Substitutions in a minibinder against a peptidylprolyl isomerase

A tyrosine in a loop rich in glycine and proline is the landmark of this site on the target, a eukaryotic peptidylprolyl isomerase. Two helices of a 74-residue minibinder gather around its ring. Every structure here, like every gain or loss in binding, is computed rather than measured.

The target sequence is: MIRGHFPVHQRPPVSLPWPHPCVVKTYYSTMGVTIEKITSGDGVNFPKKGDKVTIHYVGTLKADGKKFDSSRDRNEPFETKIGVGKVIRGWDEGVPQLSLGEKARLIITSDYGYGGGGYPPVIPAHADLIFEVELLKIN

The starting binder is: DVRARLEEALREVEALYLRKKREALREGRDLETIKQIFRNFRDSYKEVILEKYGAYSPESEEFVEGRLDEIISQ

Co-folded model of the target and the binder:
């Protein structure tokens, strides 16, 4: 709701240098997940807390691009309840912002991912993650 | 030998799995979540273990897969 009231309202003057570097991350959330839309969904059906979602995803380590998990490689979509702590926080906060059918890239900081401990050696400590997700079904 | 190295790596994964379960239990979190994470990472754990020792034989793959399934079933 108040998304545009605070630091996000950027109206760069066209004839001036782009604003100072301090606004570079206005569309990156300080909450640890940033969403880059790839393919729009229906724009009306969004998951709510506790909904079952069905998702295809590919997860890669941000540092080197190494794939660590993929539902597409298994040819089997992943189902989970969203918003209730059954998946990493980056998904719990990012996936509800996708509408049905949307394909997006979730860029997730380590504290919204697998944290300082990780799941070595597959997920290193403090690993930032990128998930390319596609929301196939809600409930 | 190769089998002994694979077993050592698998014991490390098992130790991690059990620690993650203990941490989840202590925090009141659902243990099924931990199992699901390891199921999702099963193939990646297999690949990393086999790659580390150059053990790409079908026998080694089957051994590692079976042991990972046993670990996760605990």

The tyrosine is target Y119. The binder's first helix meets it with L16 and K20, and the second with I37, F38 and F41. Farther along the second helix, S44 hydrogen-bonds to the backbone of target F68, while Y45 and V48 rest against target P121. Binder D30, in the connecting loop, forms a salt bridge with target K86. All substitutions are in the binder, and each step starts from the best design so far.

The first step, K20->R/S44->I, is predicted to bind worse than the starting design. Arginine keeps the lysine's hydrogen bond to the backbone of target G118 and adds one to G117. Isoleucine still touches target V122 but lacks the hydroxyl that bonded to F68, and binder F41 loses contact with target D69. The lost bond may outweigh the new one, although the two substitutions cannot be judged separately.

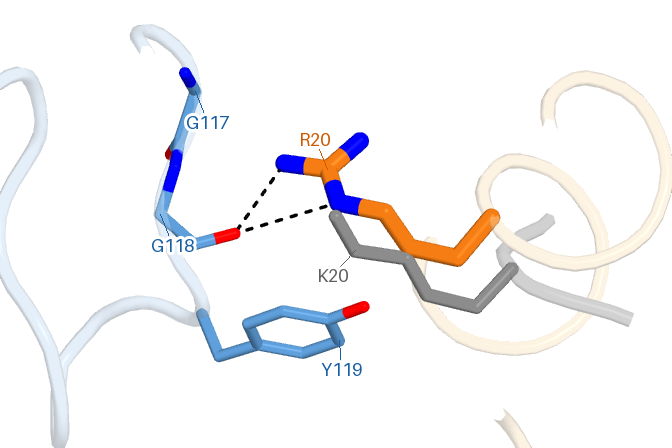
K20->R is shown beside target G117, G118 and Y119, with the old side chain in gray, the new one in orange and target residues in blue. The close-ups each come from a single predicted structure, whose polar contacts are dashed; the text counts only contacts that most of the models share.

Y45->F, in the second helix, gives a poorer predicted binder. Either ring lies against target P121 and V122, but only tyrosine hydrogen-bonds to the backbone of Y119 and P120. Since the side chains differ by just a hydroxyl, that group probably helps fasten the helix to the target loop.

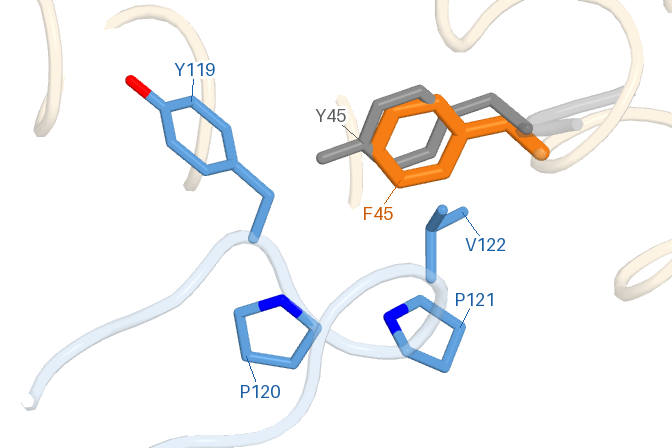
Y45->F is shown with target Y119, P120, P121 and V122.

With T33->V/I37->H, the design is predicted to bind better. Valine only grazes target G85 and K86, whereas threonine sat against K86. Histidine keeps the isoleucine's contact with target Y119 and also reaches Y114, while binder F41 loses touch with target D69. The gain could come from wider contact with the tyrosines, a less polar residue at 33, or both. The pair is carried forward.

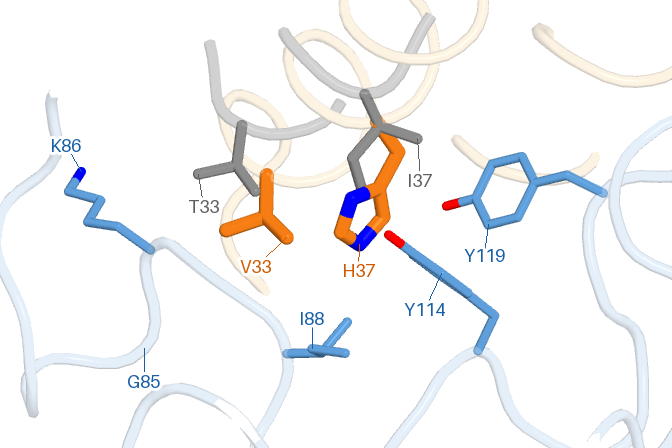
T33->V and I37->H appear with target G85, K86, I88, Y114 and Y119.

L16->A/H37->N makes a far poorer predicted binder. Leucine lay against target Y119 and P120, and the short alanine has no lasting contact with the target. Asparagine hydrogen-bonds to target Y119 but no longer reaches Y114. Both substitutions remove packing around the tyrosines, a loss the new bond apparently cannot repay.

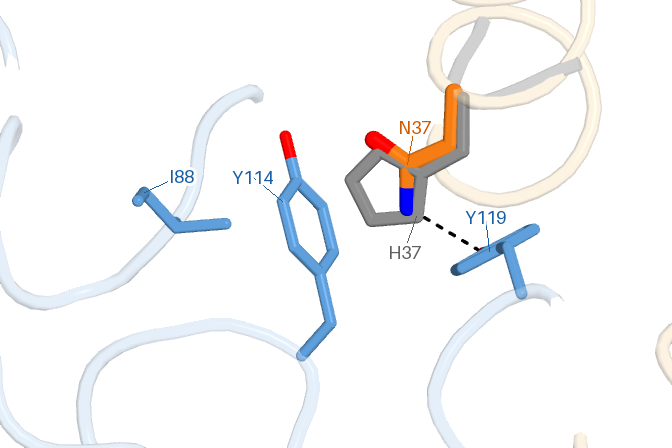
H37->N is drawn with target I88, Y114 and Y119.

The next step, K20->T, is predicted to bind much worse. Lysine can lay its long chain against target Y119 while its amino group bonds to the backbone of G118. Threonine is probably too short to do the same, but the variant cannot be placed reliably on the target, so its contacts are unknown.

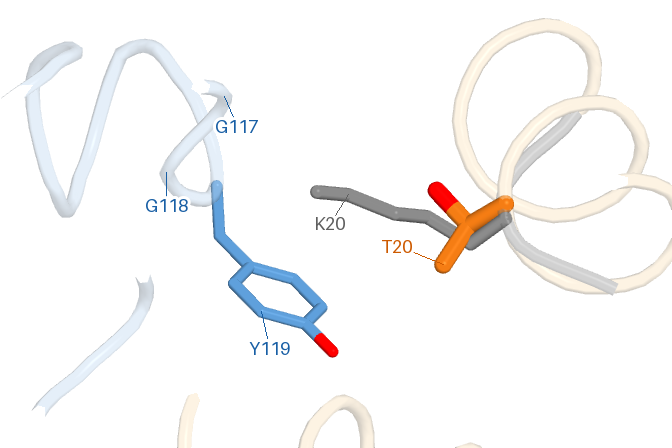
K20->T is shown near target G117, G118 and Y119, with the variant laid onto the earlier design's pose.

Predicted binding is also far worse after L16->E/I34->A. Glutamate merely skims target G117, G118 and P120, giving up the leucine's packing against Y119 and P120. Position 34 hardly meets target Y119 with either side chain. A charge in place of a hydrophobic contact is therefore the likelier cause, though alanine may contribute.

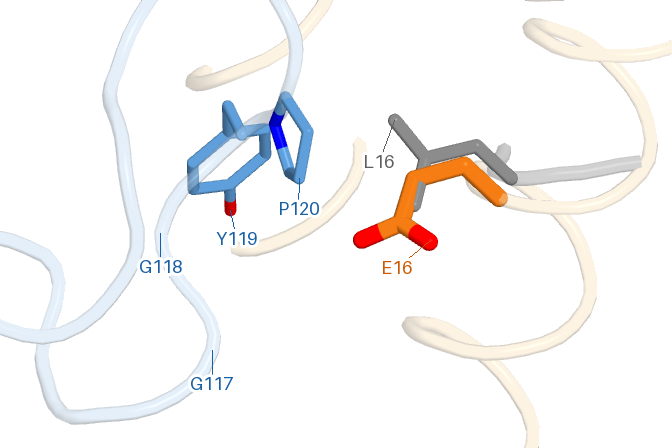
L16->E appears beside target G117, G118, Y119 and P120.

H37->W/F41->M yields a much poorer predicted binder. Tryptophan keeps contact with both target tyrosines, hydrogen-bonds to Y114 and extends to I123, and binder N40 now meets target R74. Methionine, however, touches target F68, D69 and V122 while losing the phenylalanine's contacts with Y114, Y119 and I123. The bulky tryptophan may crowd its neighbor a helical turn away, so that new contacts at one position cost those at another.

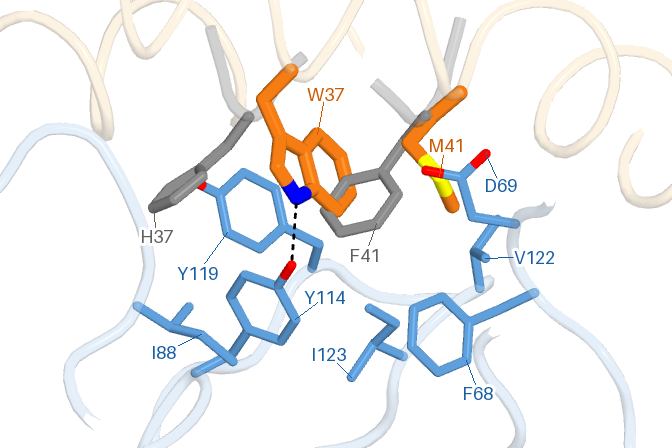
H37->W and F41->M are shown among target F68, D69, Y114, Y119, V122 and I123.

The design carrying F41->W/Y45->Q is predicted to bind far worse. The original rings cover a stretch from target F68 and Y114 to the loop from Y119 to I123, and the variant has no dependable bound arrangement to compare with them. Tryptophan may be too large at 41, and glutamine lacks the ring that lay along the target prolines, but neither effect is isolated.

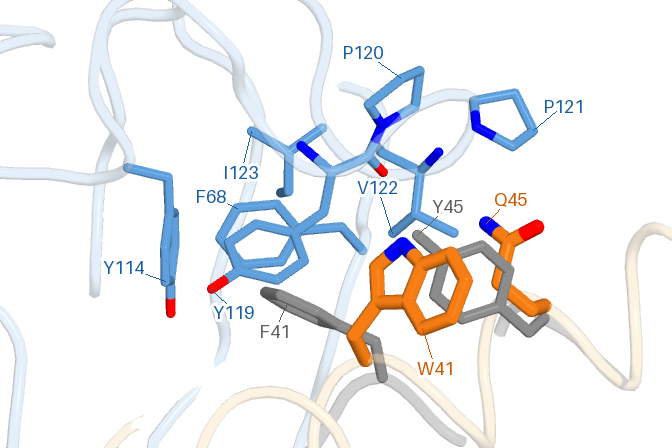
F41->W and Y45->Q are overlaid on the earlier design's pose, with target F68, Y114 and Y119 through I123.

I34->L, in the second helix, is a poorer predicted binder. Leucine settles against target Y119, which isoleucine only brushed, and binder V33 gains contact with target K86. These added contacts do not explain the loss.

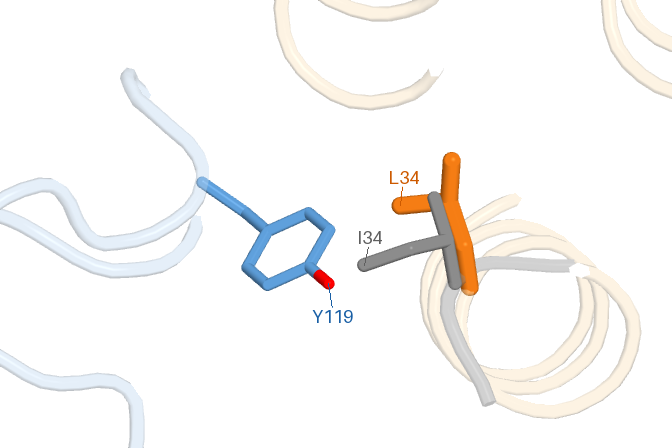
I34->L is drawn next to target Y119.

After F38->M, the design is predicted to bind better. Both side chains lie against target Y119, and binder V33 again gains contact with target K86. That contact also appeared in the preceding step, so it is unlikely to be the whole explanation. Flexible methionine may fit the tyrosine more comfortably than a rigid ring does. M38 joins V33 and H37 in the best design so far.

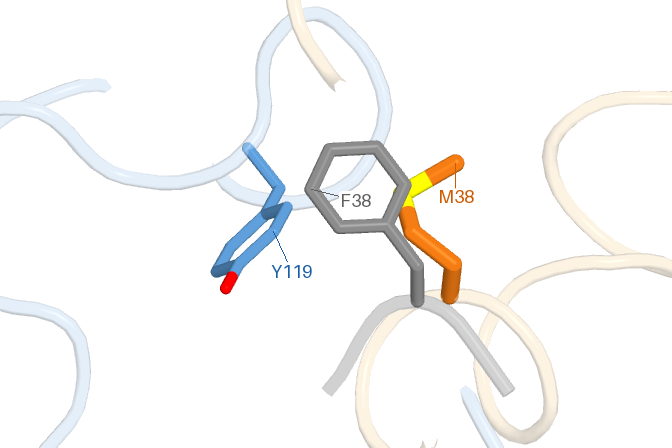
F38->M is drawn next to target Y119.

H37->I/F41->L produces a better predicted binder. Isoleucine, the starting residue at 37, touches target Y114 and Y119 but gives up a hydrogen bond that histidine by now makes to Y119. Leucine retains the phenylalanine's contacts with target F68, Y119 and I123 and drops those with Y114 and V122. The two aliphatic side chains plausibly fit together better in this largely aromatic hollow, even with less contact. Both are kept.

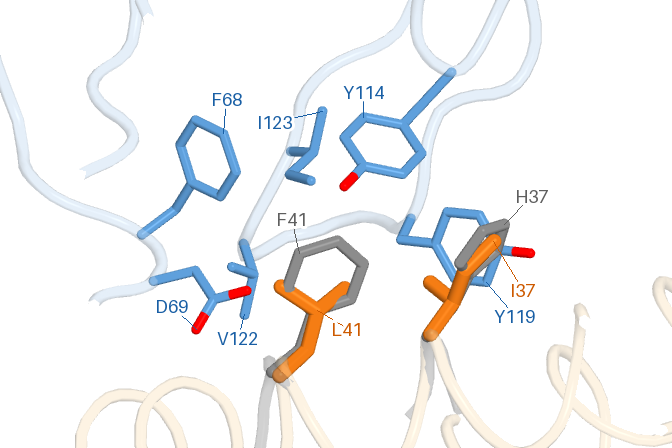
H37->I and F41->L appear among target F68, D69, Y114, Y119, V122 and I123.

The isomeric substitution L41->I is predicted to bind worse. Contacts with target Y119 and I123 remain, but the side chain trades F68 for D69, and the backbone of binder N40 gains a hydrogen bond to target R74. Isoleucine branches closer to the backbone than leucine, which seems to turn its hydrophobic surface away from an aromatic partner and toward a charged one.

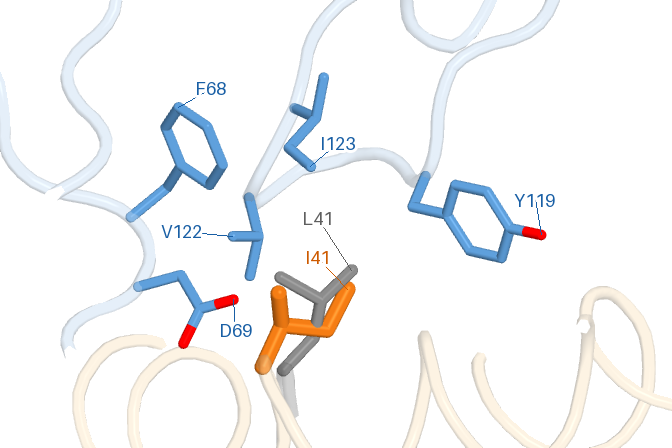
L41->I is shown with target F68, D69, Y119, V122 and I123.

A far poorer predicted binder results from K20->D. Aspartate hydrogen-bonds to target Y119 but loses both the packing on that residue and the bond to the G118 backbone. Binder R19 takes up contacts with target G117 and G118, and binder E32 meets target K86, without rescuing the design. Backbone carbonyls need a hydrogen-bond donor, so a short, negative side chain is probably a poor match for this loop.

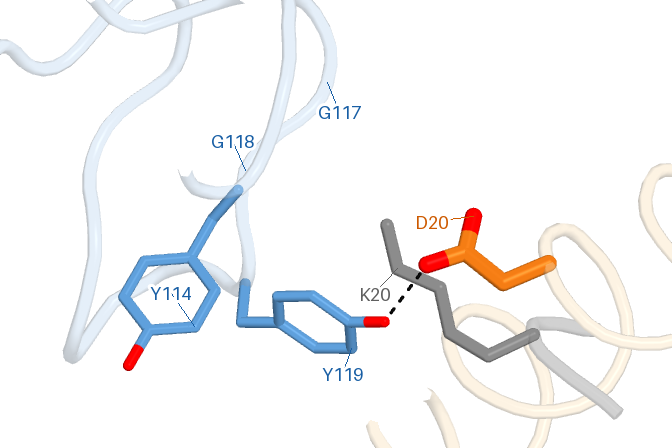
K20->D appears with target Y114, G117, G118 and Y119.

With N40->K/S44->F, both in the second helix, predicted binding is much worse. Asparagine sat lightly near target Y57, D69, R74 and F78, while serine bonded to the F68 backbone and touched V122. The variant's position on the target is too uncertain to read contacts from. Phenylalanine cannot make the serine's bond and may not fit, and lysine may be repelled by target R74.

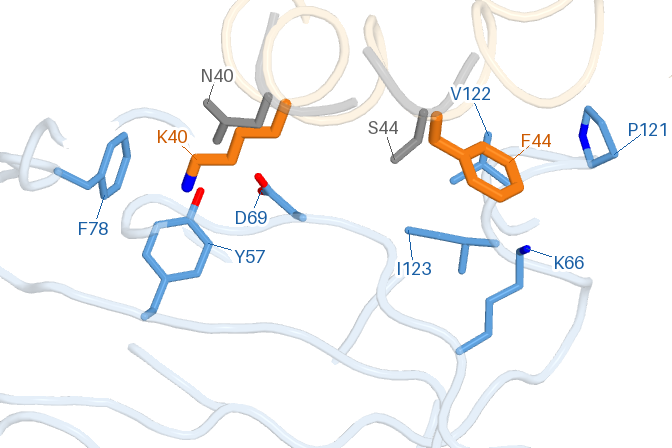
N40->K and S44->F are overlaid on the earlier design's pose, near target Y57, K66, D69, F78, P121, V122 and I123.

K20->M/D30->E is predicted to bind far worse. Glutamate preserves the salt bridge with target K86, and methionine preserves the packing on target Y119, so the visible loss is the hydrogen bond to the G118 backbone. This suggests that the lysine's amino group matters as well as its length, although a cost from the longer acid at 30 cannot be excluded.

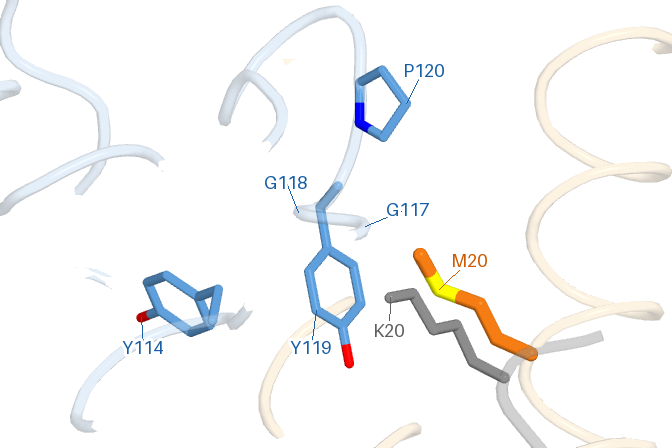
K20->M is drawn with target Y114, G117, G118, Y119 and P120.

The pair N40->H/Y45->W gives a much poorer predicted binder. Histidine hydrogen-bonds to target Y57 and presses against Y57, D69 and F78, while binder E32 and V33 gain contacts with target K86 and V87, respectively. Tryptophan stays on the target loop and bonds to the P120 backbone, but loses the tyrosine's bond to the Y119 backbone and its packing on P120. A disturbed fit on the loop, added bulk at 40, or both could be responsible.

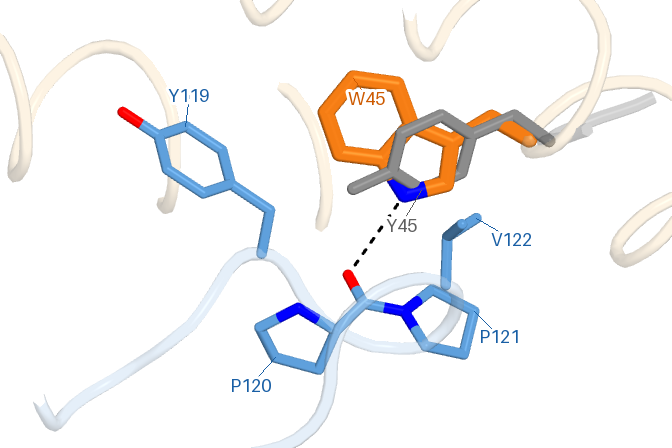
Y45->W is shown with target Y119, P120, P121 and V122.

On its own, N40->Y is predicted to bind far worse. Tyrosine rests on target F78, where asparagine made only light contact, but binder Q36 loses its own contact with F78. The salt bridge from binder D30 to target K86 also disappears, as does the contact of binder L41 with target F68. Such scattered losses suggest that a large ring here shifts the whole helix.

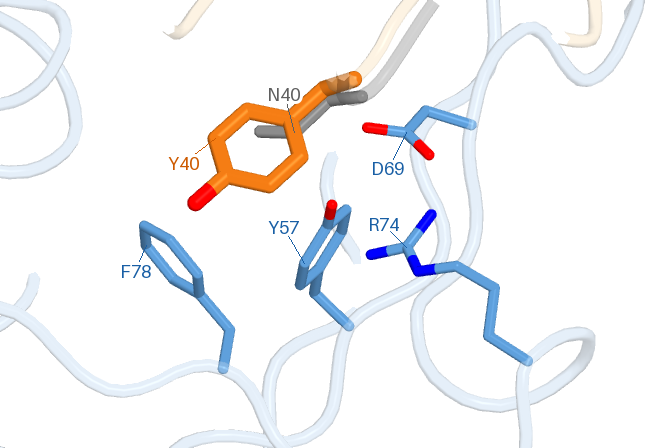
N40->Y appears among target Y57, D69, R74 and F78.

V33->T restores the starting residue and makes a poorer predicted binder. Both side chains touch target K86 and have nearly the same shape, so the contacts alone do not separate them. Valine has a methyl where threonine has a hydroxyl, which may better suit the hydrocarbon part of the lysine. Valine is retained.

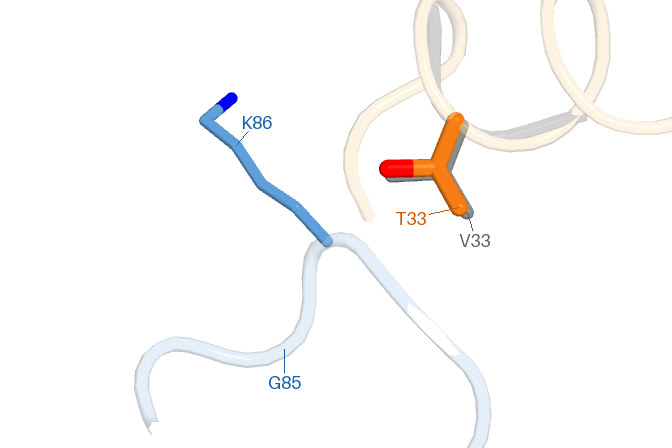
V33->T is shown beside target G85 and K86.

The best design overall is the one reached with H37->I/F41->L. It differs from the start by T33->V/F38->M/F41->L and is predicted to bind far better, with a confidently modelled interface.

Its sequence is: DVRARLEEALREVEALYLRKKREALREGRDLEVIKQIMRNLRDSYKEVILEKYGAYSPESEEFVEGRLDEIISQ

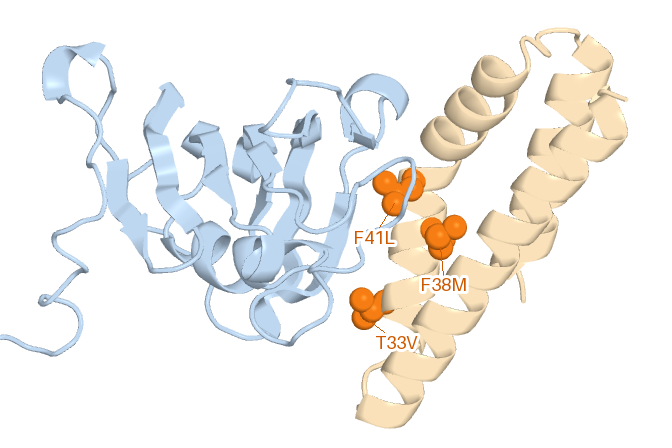
The final complex is shown with the target in pale blue, the binder in pale orange and the side chains that differ from the start as orange spheres.

Against this target, the predictions favor a close fit of medium-sized hydrophobic side chains around target Y119: binder L16, I37, M38 and L41, with leucine preferred to isoleucine at 41, where it also reaches target F68. Around this core they favor hydrogen bonds to the target backbone, from a lysine at binder position 20 and a tyrosine at 45, and probably from a small serine at 44, which was changed only alongside other residues. At the edges, valine is preferred to threonine at 33, and the best design keeps binder D30, Q36 and V48 against target K86, F78 and P121, respectively.

The predictions argue against replacing binder K20, removing the hydroxyl of Y45, putting leucine at 34 or placing a large ring at 40. Paired substitutions add less direct warnings against a small or charged residue at 16 and against tryptophan at 37, 41 or 45. Several poorer predicted binders gain contacts, so the designs favored here are those whose side chains fit around the target's tyrosine while leaving the backbone hydrogen bonds in place.